An antibody Fv against tubulin-specific chaperone A

A helical surface that mixes hydrocarbon and aromatic side chains with lysine, arginine and glutamine poses a chemical problem: a binder must displace water without stranding polar groups. This was the site on tubulin-specific chaperone A from Araneus ventricosus. All structures and binding outcomes here were computed, and none was measured.

Target sequence: MTSETEITTLNRKRGNIKSQITKLANAVMDKAEHSIPKLQAQLDVVSKLQEKFELLKNDYYKITNQTEFAEVESSLDSVEDDLLN

Starting Fv: VH: EVQLVQSGAEVKKPGSSVKVSCKASGGSSFDYRDNWVRQAPGQGLEWMGGILLFLDIVNYAQKFQGRVTITADESTSTAYMELSSLRSEDTAVYFCARESLLPGLDRYIWGQGTMVTVSS VL: QSVLTQPPSASGTPGLRVTISCSGSSSYIALFHLNWYQHLPGTAPKLLIHSNRPRSSGVPDRFSGSKSGTSASLAISGLQSEDEADYYCAAGFILFAFDVFGGGTKLTVL

Computed backbone of the complex, before any changes:
Amino acid sequence: MTSETEITTLNRKRGNIKSQITKLANAVMDKAEHSIPKLQAQLDVVSKLQEKFELLKNDYYKITNQTEFAEVESSLDSVEDDLLN
Amino acid sequence: EVQLVQSGAEVKKPGSSVKVSCKASGGSSFDYRDNWVRQAPGQGLEWMGGILLFLDIVNYAQKFQGRVTITADESTSTAYMELSSLRSEDTAVYFCARESLLPGLDRYIWGQGTMVTVSS
Amino acid sequence: QSVLTQPPSASGTPGLRVTISCSGSSSYIALFHLNWYQHLPGTAPKLLIHSNRPRSSGVPDRFSGSKSGTSASLAISGLQSEDEADYYCAAGFILFAFDVFGGGTKLTVL
């Protein structure tokens, strides 16, 4: 409902994604060789996490752009960096 | 064009620490993942660690675990790498590199390098 | 000790094609995206190939990357004298905040 509630929800989602990524990274960086079925399962998890990450990032940009848009009239980033579209 | 500007060359004594900075010429810290890579004389490129500030994830190469600290300051678009307990074999050029998180335009850019010399 | 293995050197003739290999464990090759960097001594490395195949902006199309099984390759066609450099493969994934570099290949153009 409020901006603070939205930020709190997004922070919880970020914490959940970070936890899932950390667990996957530990499993993948294990020095033991992986079977082909295990590798396929890990690839599926990676794809889903990357999709969740992109969605979360876009949701953060919506909130921060609304706030920063109101405050960022006096300066410009480089054209290449500022093209978040 | 985004550029990464690193702090200047340093001469350090064994046992001391060095902190190298890497400032981006724009963009949000949420837009990037930063890496630290070094090259000692006559050696190849060696990854030291990286930081993904958006998710608060930091990883270090095992060789440097316990001696390296990587941080970022999103308000200044600056990343830092600090290496402690310096030895002569830590003499190297230290690079920061930044990978863009922005969709549709992948960039992986490098700073100019910072020479760190460890000698008595 | 590099977990990605590259030949320490390669050579090629101007105008012809050269291939540089990169091999490693199934985790690093199969799961992670491969990047290729060109490094001229005294300069910063330059990204050539990212995410296995796409060329970085401004990289000529005579540079190409491929990945198959547990190995990856950088191919340079129409070889030019300015292509003489060190070439590195690296494996990583942006969400994990790490990269692993191969030992590098010194390419000589004769």
């Amino acid at each position: 409902m409020t901006s603070e509630t939205e930020i709190t929800t997004l922070n919880r989602k970020r914490g959940n994604i970070k936890s899932q990524i950390t667990k996957l990274a530990n499993a993948v960086m294990d020095k033991a060789e992986h079977s082909i079925p295990k590798l396929q399962a890990q690839l599926d998890v990676v794809s889903k996490l990357q999709e969740k990450f992109e969605l979360l990032k876009n949701d953060y940009y919506k909130i921060t752009n609304q706030t920063e848009f109101a405050e960022v009239e006096s300066s410009l980033d480089s054209v290449e960096d500022d093209l978040l579209n | 064009e985004v550029q990464l500007v690193q702090s200047g060359a340093e001469v350090k004594k064994p046992g001391s620490s060095v902190k190298v900075s890497c400032k981006a010429s724009g963009g949000s810290s949420f837009d990037y993942r930063d890496n630290w890579v070094r090259q000692a004389p006559g050696q190849g490129l060696e990854w030291m660690g990286g930081i993904l500030l958006f998710l608060d994830i930091v990883n270090y190469a095992q060789k440097f675990q316990g001696r390296v600290t990587i941080t970022a300051d999103e308000s200044t678009s600056t990343a830092y790498m600090e290496l402690s307990s310096l030895r002569s074999e830590d003499t190297a050029v230290y690079f920061c590199a930044r990978e863009s998180l922005l969709p549709g335009l992948d960039r992986y850019i490098w700073g100019q390098g910072t020479m760190v010399t460890v000698s008595s | 000790q590099s977990v990605l293995t590259q030949p320490p050197s390669a050579s090629g003739t101007p105008g012809l094609r050269v291939t540089i290999s990169c091999s490693g464990s199934s985790s690093y090759i199969a799961l992670f995206h491969l990047n290729w960097y060109q490094h001229l001594p005294g300069t910063a490395p330059k990204l050539l190939i990212h995410s296995n195949r796409p060329r970085s902006s401004g990289v000529p199309d005579r540079f190409s990357g491929s990945k198959s099984g547990t190995s990856a390759s950088l191919a340079i066609s129409g070889l030019q004298s300015e292509d003489e450099a060190d070439y590195y493969c690296a494996a990583g994934f942006i969400l994990f905040a790490f990269d692993v570099f191969g030992g590098g290949t010194k390419l000589t153009v004769l």

Binder residues are marked HC (heavy chain) or LC (light chain), and unmarked residues are the target's. Numbering runs sequentially along each chain. The starting Fv served as the first lead.

1. With glutamine in place of HC Gly26, phenylalanine in place of HC Tyr32 and threonine in place of HC Ile57, the Fv was predicted to bind worse. No reliable pose emerged. Only the isoleucine, in CDR-H2, had made steady contact, against Lys18 and Ile21, so losing its hydrocarbon bulk was a plausible cause.

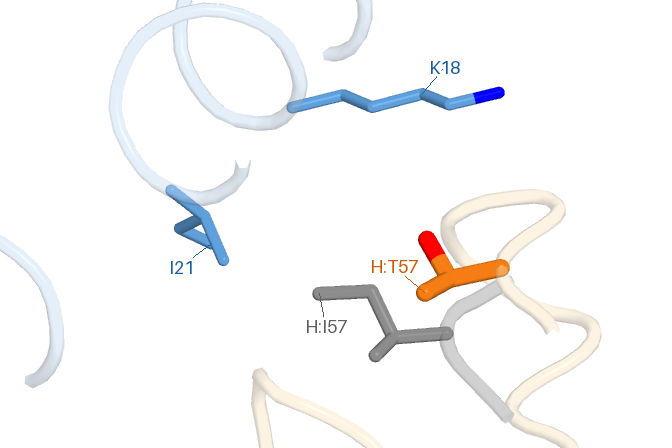
Threonine (orange) in place of HC Ile57 (gray), with target Lys18 and Ile21 in blue. The close-ups each come from a single predicted structure, whose polar contacts are dashed; the discussion ignores those that don't recur across predictions.

2. Lysine in place of HC Gly26 and asparagine in place of LC Phe93 left predicted binding about level, and neither was kept. The CDR-L3 ring had rested on Val46 and Gln50, whereas asparagine only grazed Val46, suggesting that the ring was dispensable.

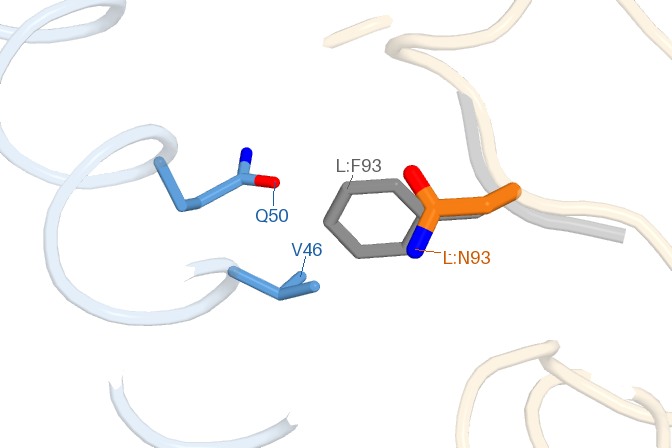
Asparagine in place of LC Phe93, beside Val46 and Gln50.

3. This round put asparagine in place of HC Gly26, tryptophan in place of HC Leu102 and lysine in place of LC Leu31. The modelled interface deteriorated sharply, leaving no dependable pose. LC Leu31, in CDR-L1, had lain against Leu39 and Leu43, probably poor neighbours for a charge, though the other edits may have contributed.

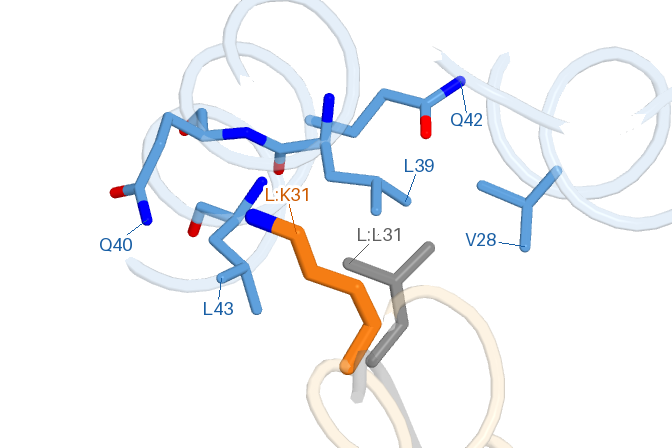
Lysine in place of LC Leu31, overlaid on the earlier pose near Val28, Leu39 and Leu43.

4. A variant with histidine in place of HC Phe54, threonine in place of HC Leu55 and lysine in place of LC Ser26 was predicted to bind far worse. It could not be placed with confidence. HC Phe54 had covered Phe53, Leu56, Lys57 and Tyr60, and HC Leu55 had met Arg14, Ile17 and Phe53. Smaller, more polar side chains presumably weakened this CDR-H2 anchor.

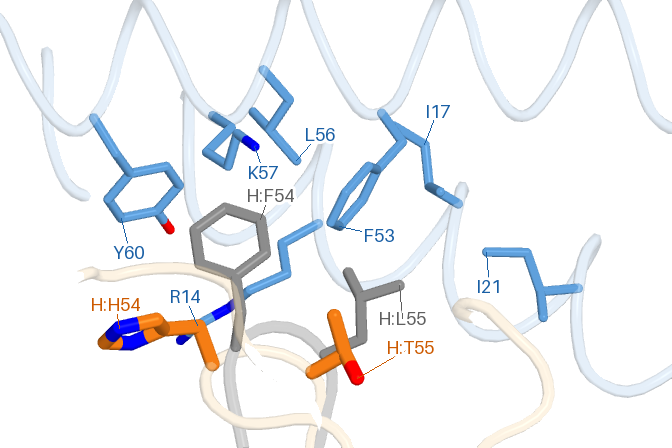
Histidine in place of HC Phe54 and threonine in place of HC Leu55, overlaid on the earlier pose near Arg14, Phe53 and Tyr60.

5. With phenylalanine in place of both HC Leu52 and HC Leu55, the modelled interface improved, making this the current lead. HC Phe52 reached Phe53, where leucine had lacked a steady partner, while HC Phe55 added Lys18 and Ile21 to its predecessor's contacts. The pose shifted and HC Asp56 lost its salt bridge to Lys18, a cost apparently outweighed by broader aromatic packing.

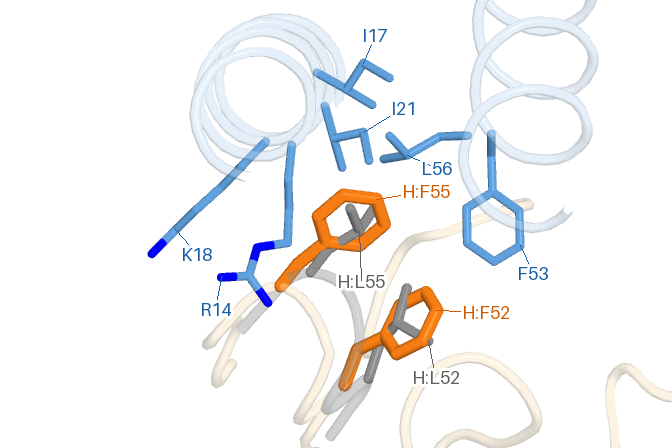
Phenylalanine in place of HC Leu52 and HC Leu55, with Ile17, Lys18, Ile21 and Phe53.

6. Next came asparagine in place of HC Leu105, isoleucine in place of LC Leu31 and histidine in place of LC Phe93. The design was predicted to bind better, and all three were kept. Histidine met Val46, which the phenylalanine no longer steadily touched. Isoleucine retained Val28, Gln42 and Leu43 but let go of Leu39, and HC position 105 stayed out of steady contact. These modest changes singled out no edit.

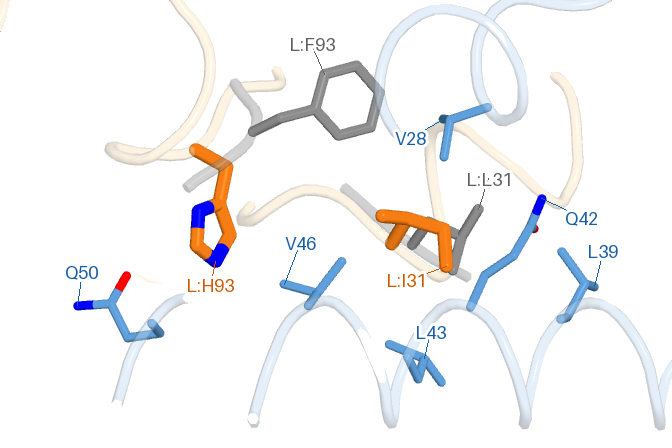
Isoleucine in place of LC Leu31 and histidine in place of LC Phe93, with Val28, Leu43 and Val46.

7. Asparagine in place of HC Asp31, isoleucine in place of LC Ala30 and phenylalanine in place of LC Ile94 improved the modelled interface and joined the current lead. In CDR-H1, the aspartate had by now only skimmed Lys57, whereas asparagine hydrogen-bonded to Tyr61. The longer LC Ile30 reached Leu39, while LC Phe94 merely brushed Phe53. HC Phe55 also gained Leu56 and LC Ser27 gained Val28, so the benefit may have been shared.

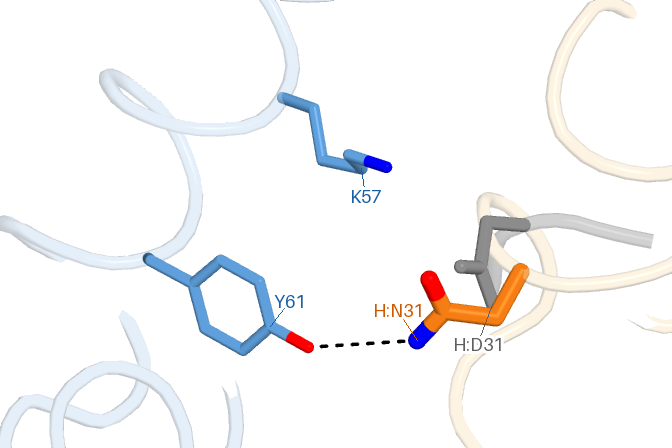
Asparagine in place of HC Asp31 near Lys57 and Tyr61, with the old binder overlaid on the new pose.

8. Given leucine in place of HC Phe55 and methionine in place of LC Ser26, the Fv was predicted to bind worse. The ring had spanned Arg14, Ile17, Lys18, Ile21, Phe53 and Leu56, but leucine held only Arg14. Methionine's packing against Leu39 and a restored salt bridge from HC Asp56 to Lys18 seemingly could not compensate.

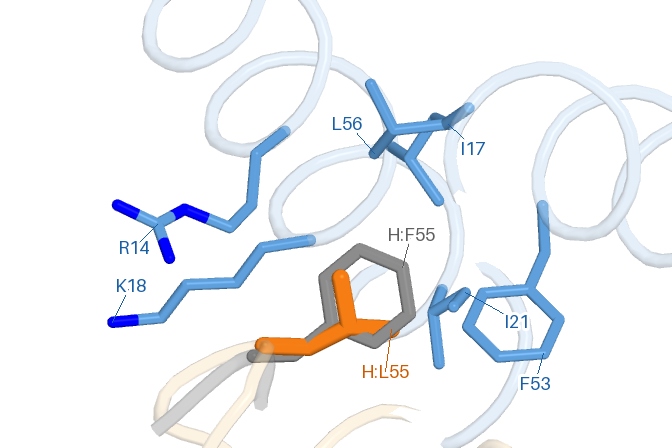
Leucine in place of HC Phe55, with Arg14, Ile17, Ile21 and Phe53.

9. The edits were isoleucine in place of HC Phe55, alanine in place of HC Pro103 and tryptophan in place of LC Leu95, and the modelled interface deteriorated greatly. Isoleucine likewise kept only Arg14, suggesting that hydrophobicity without the ring's reach was insufficient. Tryptophan retained Ile21, Gln50 and Phe53 but lost Leu49, perhaps compounding the damage.

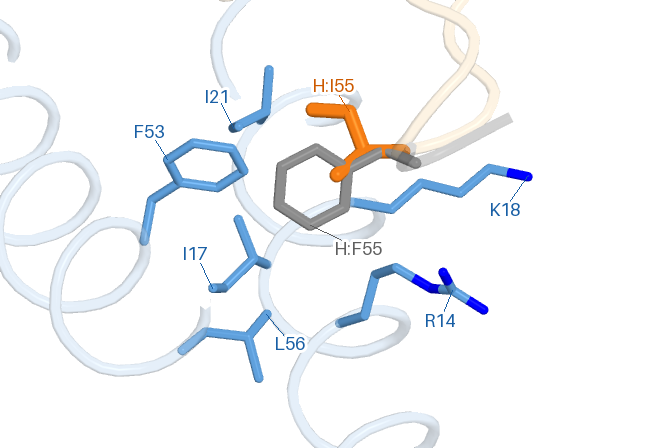
Isoleucine in place of HC Phe55, with Arg14, Ile21, Phe53 and Leu56.

10. Aspartate in place of HC Phe54, histidine in place of HC Pro103 and tryptophan in place of LC Leu95 made predicted binding far worse. There was no trustworthy pose to inspect. A carboxylate would probably be costly to bury against Phe53, Leu56 and Tyr60, although the tryptophan was again a suspect.

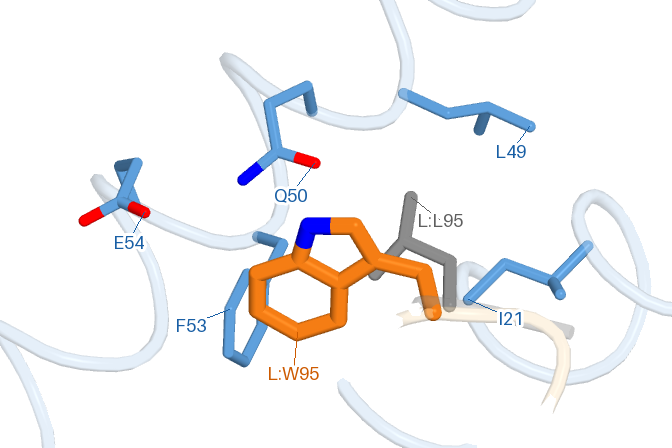
Tryptophan in place of LC Leu95, overlaid on the earlier pose near Ile21, Leu49, Gln50 and Phe53.

11. With serine in place of HC Asn31, arginine in place of HC Asp56 and glutamate in place of LC Phe32, the modelled interface deteriorated. Serine preserved the bond to Tyr61, and arginine traded a backbone hydrogen bond with Lys18 for salt bridges to Glu73 and Asp77. However, HC Glu74 now approached the like-charged Glu73, and LC Glu32 set a charge against nonpolar Val28. Either could have offset the new bridges.

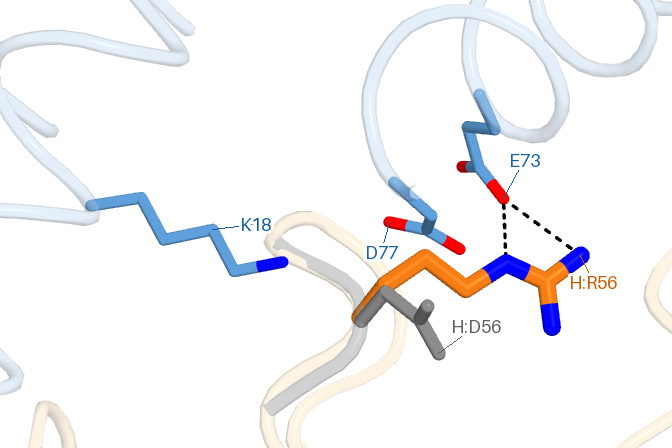
Arginine in place of HC Asp56 near Lys18, Glu73 and Asp77, with the old binder overlaid on the new pose.

12. This round combined serine in place of HC Asn31, methionine in place of HC Leu102 and asparagine in place of LC Leu95. The variant was predicted to bind far worse. In a shifted pose, LC Asn95 kept Ile21 but lost Leu49, Gln50 and Phe53, and serine missed Tyr61. Since serine had made that bond before, the polar amide in a largely hydrophobic patch seemed the likelier cause.

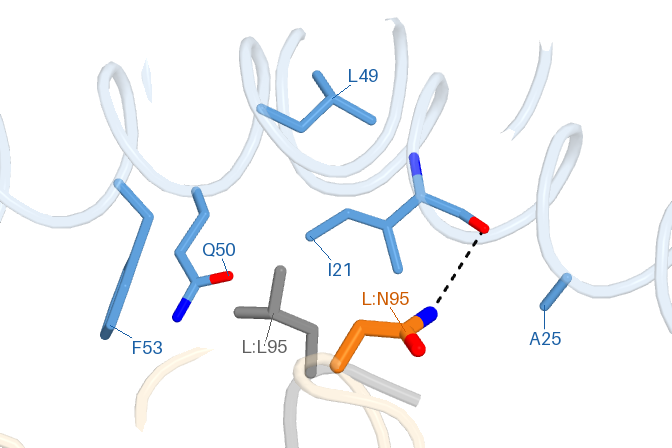
Asparagine in place of LC Leu95, with Ile21, Leu49, Gln50 and Phe53.

13. Histidine in place of HC Ser28, glutamine in place of HC Asp56 and leucine in place of LC Phe96 hardly changed predicted binding, so the current lead stood. The pose moved, and leucine held Leu24 while losing Ile21 and Ala25, possibly balanced by histidine's new contact with Tyr61. Glutamine maintained the backbone hydrogen bond to Lys18.

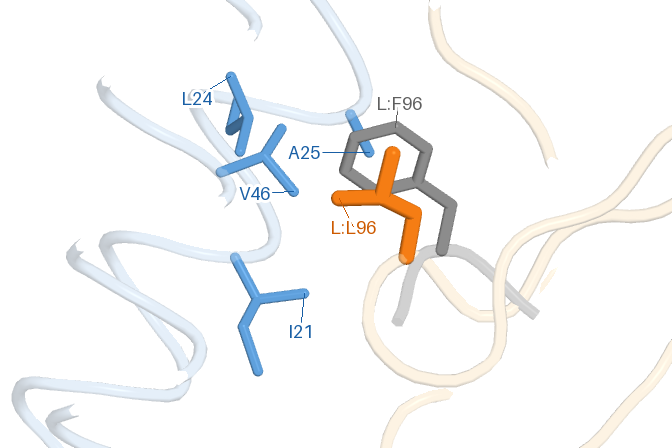
Leucine in place of LC Phe96, with Ile21, Leu24 and Ala25.

14. When alanine went in place of HC Pro103, histidine in place of LC Tyr28 and tyrosine in place of LC Phe96, the modelled interface deteriorated. LC Tyr96 lost Ile21, histidine gave up a glancing contact with Met29, and HC Phe55 slipped off Leu56. The added hydroxyl may have suited this nonpolar patch poorly, but leucine had also lost Ile21, so that loss alone explained little.

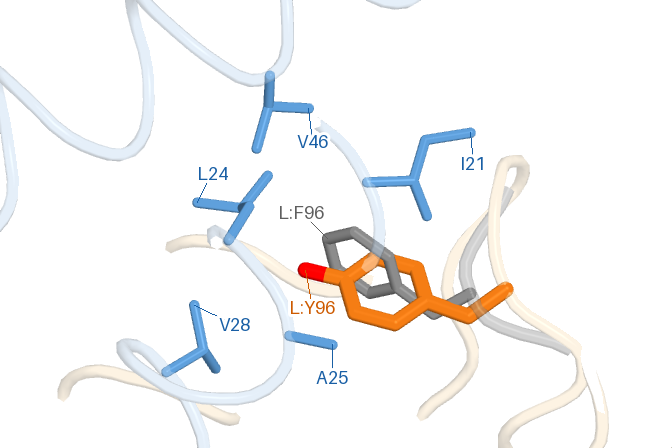
Tyrosine in place of LC Phe96, with Ile21, Leu24, Ala25 and Val28.

15. A design with threonine in place of LC Ser26, leucine in place of LC Phe32 and tyrosine in place of LC Phe98 was predicted to bind about as well as the current lead, and was not kept. Leucine still covered Val28 and tyrosine still met Met29, while threonine only brushed His34 and Leu39. These conservative exchanges appeared to be tolerated.

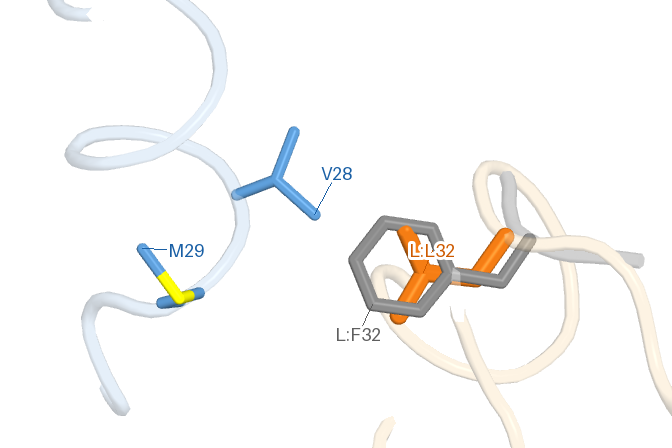
Leucine in place of LC Phe32, with Val28 and Met29.

The best design overall came from round 7 and carried the edits of rounds 5, 6 and 7. It was predicted to bind far better than the start, with moderate confidence in its modelled interface.

Final Fv: VH: EVQLVQSGAEVKKPGSSVKVSCKASGGSSFNYRDNWVRQAPGQGLEWMGGIFLFFDIVNYAQKFQGRVTITADESTSTAYMELSSLRSEDTAVYFCARESLLPGNDRYIWGQGTMVTVSS VL: QSVLTQPPSASGTPGLRVTISCSGSSSYIIIFHLNWYQHLPGTAPKLLIHSNRPRSSGVPDRFSGSKSGTSASLAISGLQSEDEADYYCAAGHFLFAFDVFGGGTKLTVL

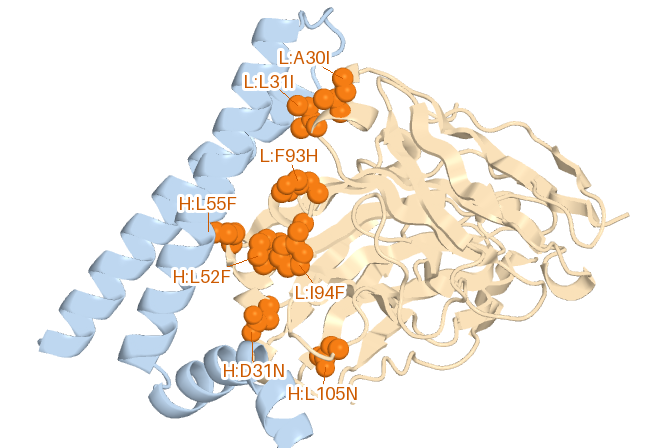
The final complex, with the target pale blue, the binder pale orange and side chains that differ from the start as orange spheres.

The predictions favored broad nonpolar coverage around Ile21 and Phe53, although grouped edits left each position's preference an inference. In CDR-H2 that meant aromatic rings at HC 52, 54 and 55, supported by HC Ile57. CDR-L3 did best with leucine at LC 95 and accepted phenylalanine or leucine at LC 96, while aliphatic side chains at LC 30 and 31 covered the patch around Leu39 and Leu43. Polar residues also had a place, with HC Asn31 bonding to Tyr61 and LC His93 resting on Val46. The predictions argued against smaller or polar replacements at HC 54, 55 and 57, tryptophan or asparagine at LC 95, charges at LC 31 and 32, and giving up hydrophobic packing for salt bridges.